User: The target is a cold shock domain-containing protein from Actinomycetota.

Target sequence: MGPIGLGVVVGFDEHAGYGTLRDDAGHEIFFHCTAIVDGSRTIETGTRVAFNITPGRRGDDEAGAVTALG

Starting nanobody, numbered sequentially: QVQLVESGGGLAQAGGSLRLSCAASGRTSIILVMAWFRQPPGKEREFVAAGEKESGNTYYADSVKGRFTISRDNAKNTVYLQMNSLKPEDTAVYYCAARVDDPSRKYRVFSYWGQGTQVTVSS

Computed backbone of the complex, before any changes:
């Protein structure tokens, strides 16, 4: 499992099945809806999340194991 | 630069309680968040609870909310996880982790981890 961070969902496109979170350092990180661990494939903007850093296509980082925090 | 040592794990019965401790030493001034993660048998490591050092804000996984409480003793540089109403599915190795202020990193991640302490809950 890659390095684990905390962040917040800043955008989510339900049609395309992609989203963006922002970590606590201010970097935006892409995630697929399939990375959302509860299996719902959707998540509200503003949700705080835990995630791991995974390799993406062409060396871009993606967020995996996106977990809503309460 | 930061060392984390967990203690307090052991065997509990369902419905029981345990209290885990995580003592931080070294350059503890750079710690921004302390958290608990757990790894159940045969499963990936998962988030349990976190506490922000400055704000005092706390966060919980849905599966433990209302049953577990994270707290901090700043004088001892120690965080605790009070685990009440334990269930067999809480059985896991529990890890303490720290997220630090490191401007050389692109992302703020949990870069310091304890060795883990086993919690076993029998039915």

Expert: All structures and binding effects here are predictions from modelled interfaces, not measurements.

User: The nanobody's E52, in CDR2, forms a salt bridge with the target's R48. What does E52D do?

Expert: Predicted binding is about the same, and the starting design remains the parent sequence. The shorter aspartate makes no steady target contact, and the binder's R99 slips off the target's L6. The salt bridge seems to contribute little.

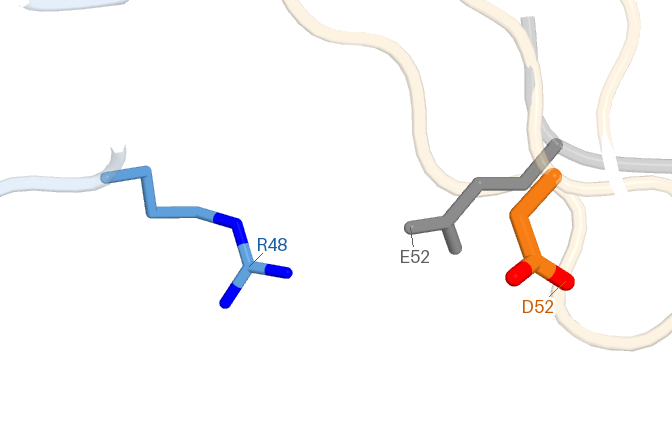
E52D beside the target's R48, with the old side chain in gray, the new one in orange and target residues in blue. These views use one predicted model apiece and draw its polar contacts as dashes; only those that persist from model to model count as bonds in the text.

User: Y107 in CDR3 lies against the target's H27, I29, I53 and D61, and hydrogen-bonds to D61. How does Y107Q fare?

Expert: The calculation disfavors it, so tyrosine stays. The variant has no reliable modelled pose. Glutamine can form hydrogen bonds, but probably cannot replace a broad ring resting on the isoleucines.

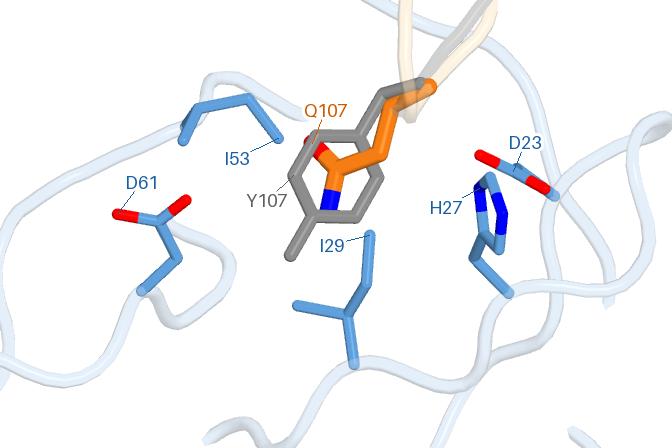
Y107Q with the target's D23, H27, I29, I53 and D61.

User: Its neighbor R108 touches the target's D24 and hydrogen-bonds to that residue's backbone. What about R108K?

Expert: Computed binding holds level, and the parent sequence is unchanged. Lysine rests against D24 and A25 without the hydrogen bond, and R99 again leaves L6. Arginine's particular head group appears unnecessary here.

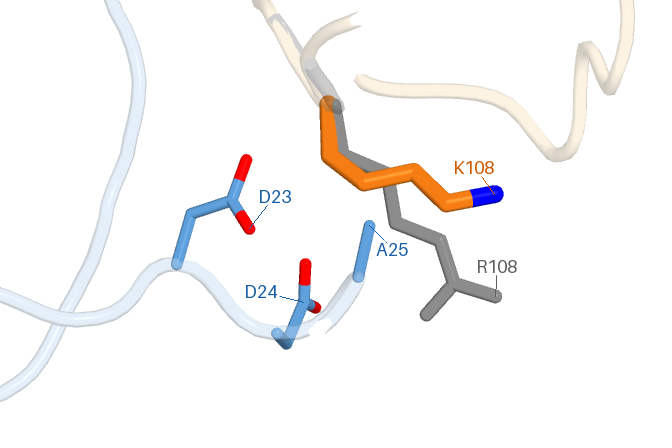
R108K near the target's D23, D24 and A25.

User: V33 in CDR1 contacts the target's L6. What happens with V33I?

Expert: The calculation has no real preference, so valine is kept. Isoleucine only grazes L6 and D24, and the contact between R99 and L6 drops out. The extra carbon apparently finds no space that rewards filling.

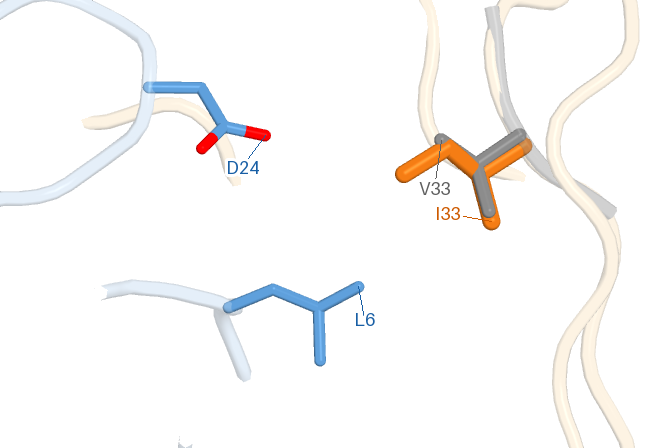
V33I with the target's L6 and D24.

User: Y59 in CDR2 sits against the target's R48 and L69. What is the effect of Y59K?

Expert: Predicted binding is much weaker, and the substitution is dropped. Its placement is too uncertain to read contacts from. Lysine likely gives up a flat surface suited to L69 while bringing positive charge toward R48.

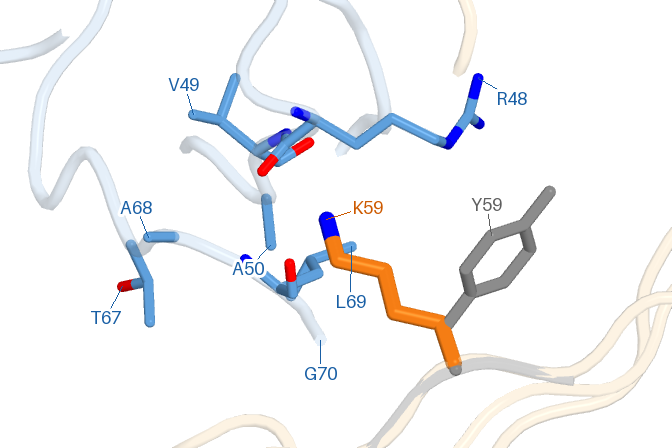
Y59K laid onto the earlier design's pose, with target residues including R48, A50, L69 and G70.

User: F110 in CDR3 covers the target's I4 and L6, and its backbone hydrogen-bonds to that of I4. And F110V?

Expert: This variant is expected to be a weaker binder, so phenylalanine remains. No dependable pose emerges. Valine is hydrophobic too, but may be too short to span both side chains on this target strand.

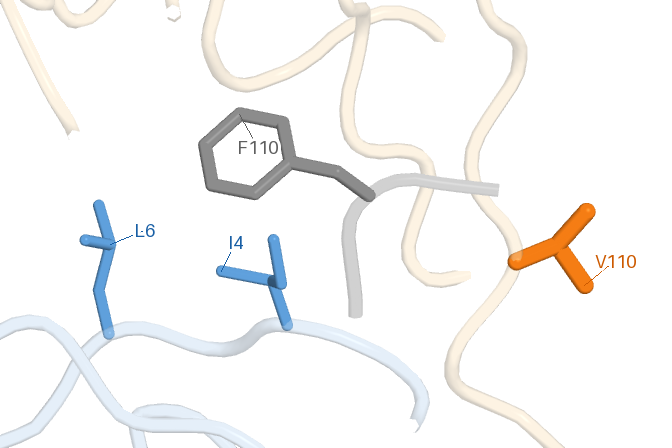
F110V superimposed on the earlier design's pose, beside the target's I4 and L6.

User: L32 in CDR1 has no steady contact with the target. What does L32F do?

Expert: Computed binding goes up, and this variant becomes the parent sequence. F32 makes no steady contact either, while the binder's R99 leaves L6 and comes near the target's similarly charged R48. These contacts do not explain the gain, though an indirect effect on loop shape is possible.

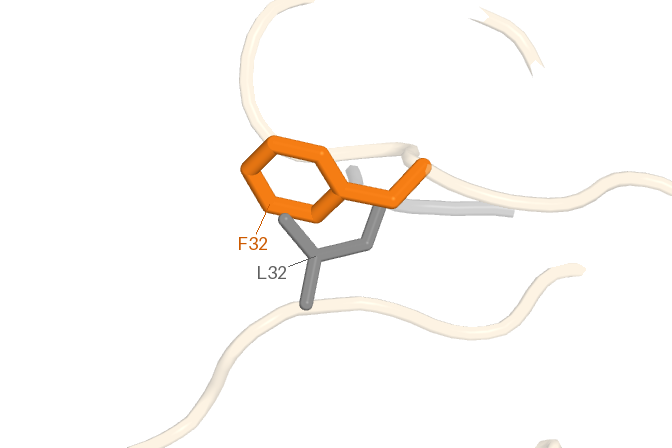
L32F, with no target residue close enough to be drawn.

User: In this parent sequence, R108 rests on the target's D24 and A25. How does R108A compare?

Expert: It is favored by the calculation and joins L32F in the parent sequence. Alanine keeps those contacts and adds a hydrogen bond from its backbone to the target's D23, which the binder's Y107 now also touches. The gain may come from how the loop's main chain settles against D23.

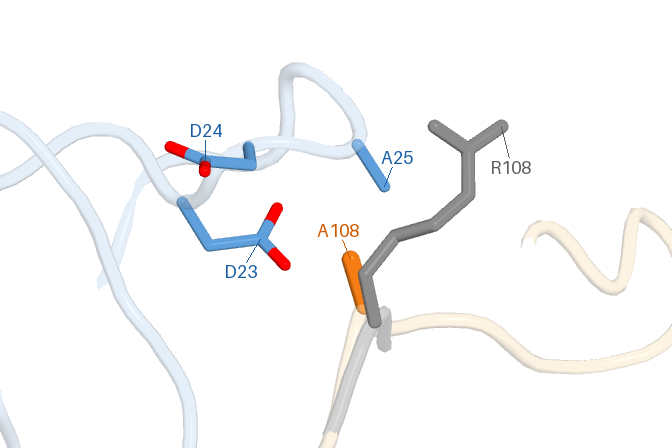
R108A alongside the target's D23, D24 and A25.

User: So A108 touches D24 and A25 and bonds through its backbone to D23. What about A108H?

Expert: Computed binding goes down sharply, and alanine is retained. Histidine touches only A25, and the D23 bond is gone. The binder's V33 picks up L6 and R99 moves away from R48, evidently without compensating. The rigid ring may lift the loop off this target turn.

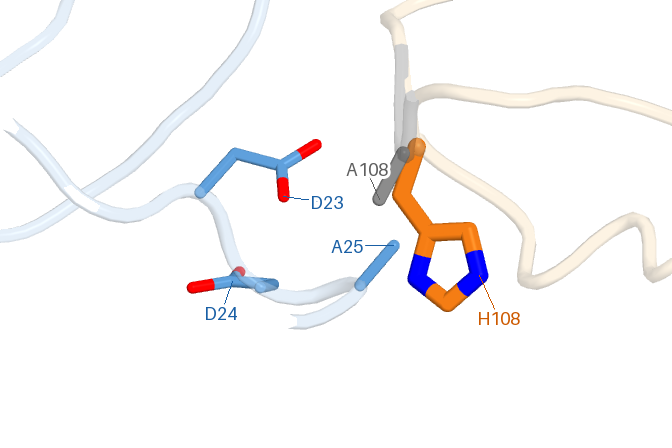
A108H with the target's D23, D24 and A25.

User: V109 in CDR3 nestles against the target's P3 and I4. How does V109W fare?

Expert: A far weaker binder is expected, so valine stays. The modelling gives no trustworthy pose. Tryptophan is plausibly too bulky for this spot, and could disturb the neighboring backbone pairing between F110 and the target's I4.

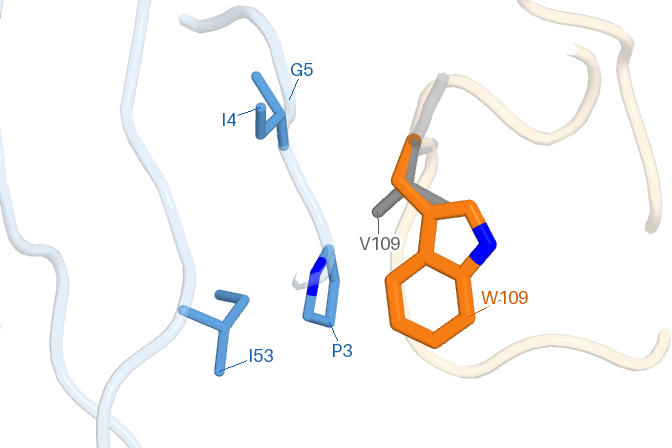
V109W among the target's P3, I4, G5 and I53.

User: K106 in CDR3 leans on the target's H27 and hydrogen-bonds to it through its own backbone. What does K106R change?

Expert: Predicted binding is weaker, and lysine is kept. Arginine preserves the positive charge, the packing and the hydrogen bond, so the contacts leave the decline unexplained.

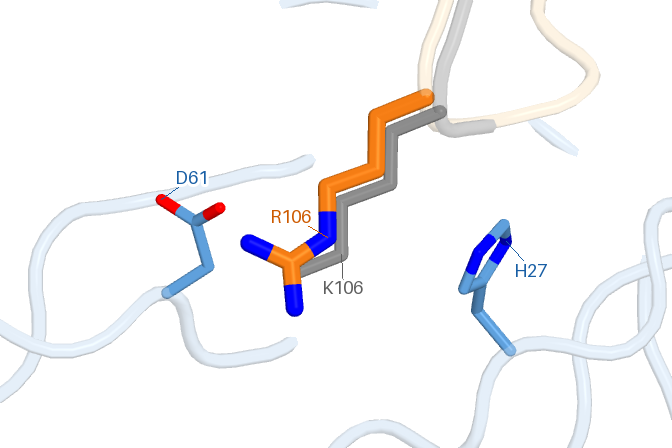
K106R near the target's H27 and D61.

User: Back at A108, with its backbone bond to D23 and its contacts with D24 and A25, what happens with A108P?

Expert: The calculation disfavors proline, leaving the parent sequence as it is. P108 touches D23, D24 and A25, but the hydrogen bond disappears, as does Y107's contact with D23. Proline has no backbone NH to donate, which probably accounts for the loss.

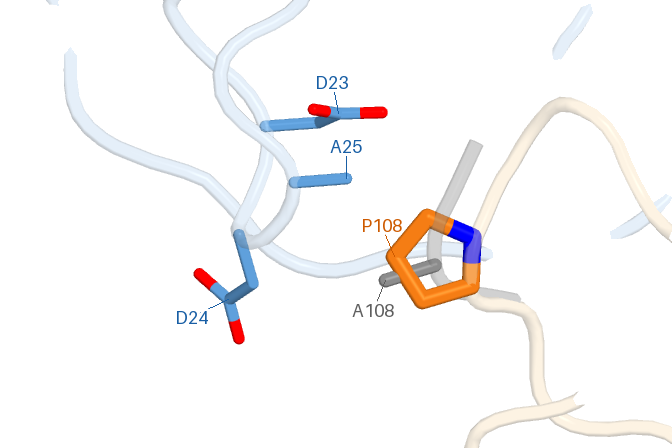
A108P against the target's D23, D24 and A25.

User: And A108K, starting from those same alanine contacts?

Expert: Computed binding is essentially unchanged, so alanine carries on. Lysine keeps the backbone bond to D23 and still touches D24 and A25. Small size is therefore not required. The better variants here share the D23 bond, which lysine lacks in the earlier R108K variant, suggesting that backbone placement matters more than charge.

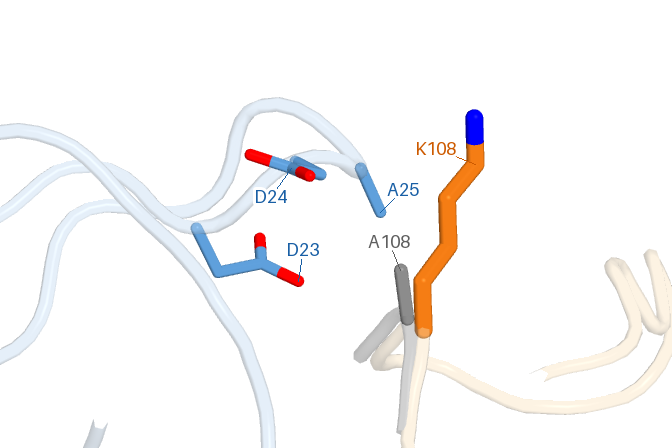
A108K beside the target's D23, D24 and A25.

User: F110 still pairs with the backbone of the target's I4 and covers I4 and L6. What about F110M?

Expert: With methionine, predicted binding is weaker, and the substitution is not adopted. It keeps the backbone bond and the packing on I4 but loses L6, while the binder's R99 shifts away from R48. As with valine, hydrophobicity alone seems insufficient without the ring's breadth.

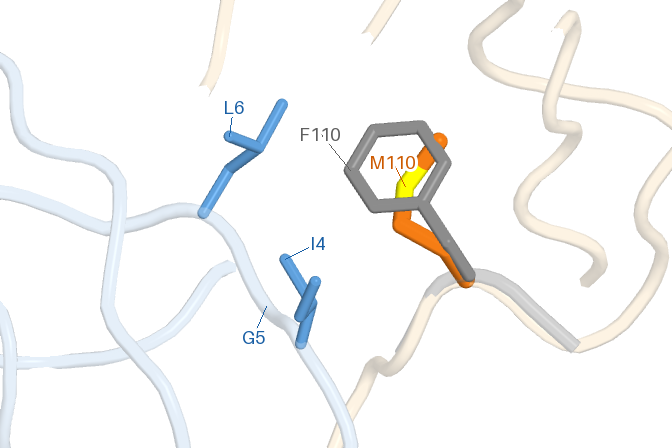
F110M with the target's I4, G5 and L6.

User: Y107 now touches the target's D23, H27, I29, I53 and D61, and hydrogen-bonds to D61. How does Y107H do?

Expert: It is strongly disfavored by the calculation, so tyrosine remains. Histidine hydrogen-bonds to D23 and D61 and still reaches I29 and I53, but neither it nor the binder's K106 packs against H27. Together with the glutamine result, this suggests that polar bonds cannot replace tyrosine's larger, less polar ring.

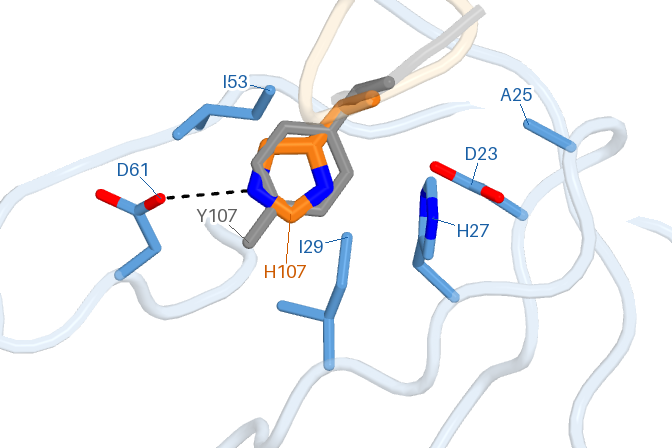
Y107H surrounded by the target's D23, A25, H27, I29, I53 and D61.

User: R99 in CDR3 touches the target's D24, forms a salt bridge with it, and lies near R48. What does R99E do?

Expert: Predicted binding is stronger, and R99E enters the parent sequence. Glutamate hydrogen-bonds to the backbone of the target's L6 and packs against L6 and D24. Elsewhere, the binder's F32 reaches D24, V33 meets L6 and Y59 adds G70, while F47 loses A50 and E52 no longer sits near the similarly charged D24.

The new hydrogen bond, the added packing and the removal of a positive charge near R48 probably outweigh losing the salt bridge and placing an acid beside D24.

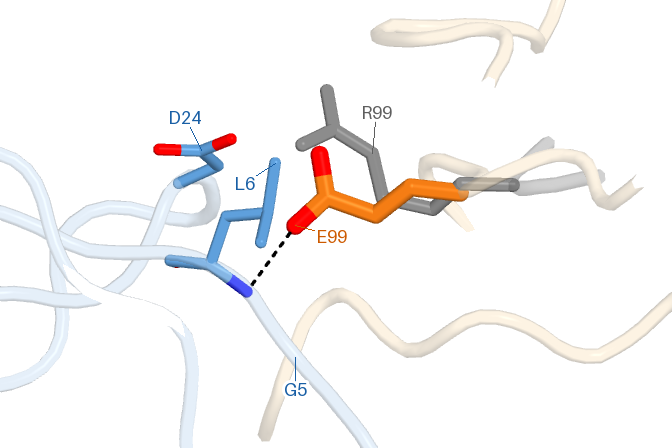
R99E next to the target's G5, L6 and D24.

User: With F110 still on the target's I4 and L6 and bonded to the I4 backbone, what is the effect of F110Q?

Expert: Computed binding falls steeply, and phenylalanine is kept. The variant cannot be placed with any confidence. A polar amide likely suits these greasy side chains poorly, in keeping with the preference for phenylalanine over valine and methionine.

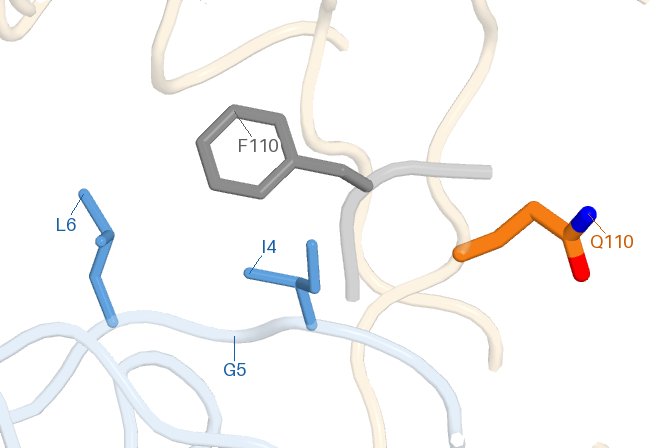
F110Q overlaid on the earlier design's pose, with the target's I4, G5 and L6.

User: Which design is best overall?

Expert: The one carrying L32F/R99E/R108A. Its predicted binding is much stronger than that of the starting nanobody, although the modelled interface is only moderately certain.

Final sequence: QVQLVESGGGLAQAGGSLRLSCAASGRTSIIFVMAWFRQPPGKEREFVAAGEKESGNTYYADSVKGRFTISRDNAKNTVYLQMNSLKPEDTAVYYCAAEVDDPSRKYAVFSYWGQGTQVTVSS

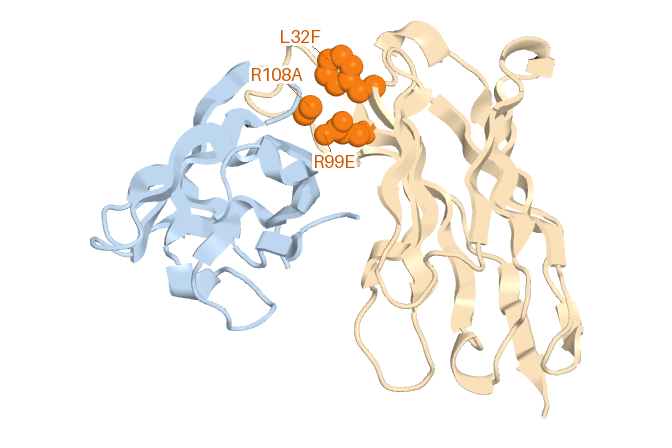
The whole final complex, with the target in pale blue, the binder in pale orange and the side chains that differ from the start as orange spheres.

User: What does this target want from a binder?

Expert: The predictions favor broad aromatic side chains on its hydrophobic patches: the binder's Y107 over I29, I53 and H27, F110 across I4 and L6, and Y59 against R48 and L69. Between Y107 and F110, compact V109 suits the target's P3 and I4. The framework residues F37 and F47 add packing on I4 and L69, though neither is varied here.

Hydrogen bonds involving backbone atoms also run through the modelled interface, linking the binder's Y60 to G70, E99 to L6, K106 to H27, A108 to D23 and F110 to I4. The calculation favors alanine or lysine at 108 when the D23 bond forms, glutamate over arginine at 99, and lysine over arginine at 106. It also prefers phenylalanine to leucine at 32, for unclear reasons. Salt bridges seem to matter less, since those at 52 and 99 can be lost without a net predicted cost.

The changes to avoid, according to the predictions, are smaller or more polar replacements for the aromatics at 59, 107 and 110, a residue as bulky as tryptophan at 109, and histidine or proline at 108.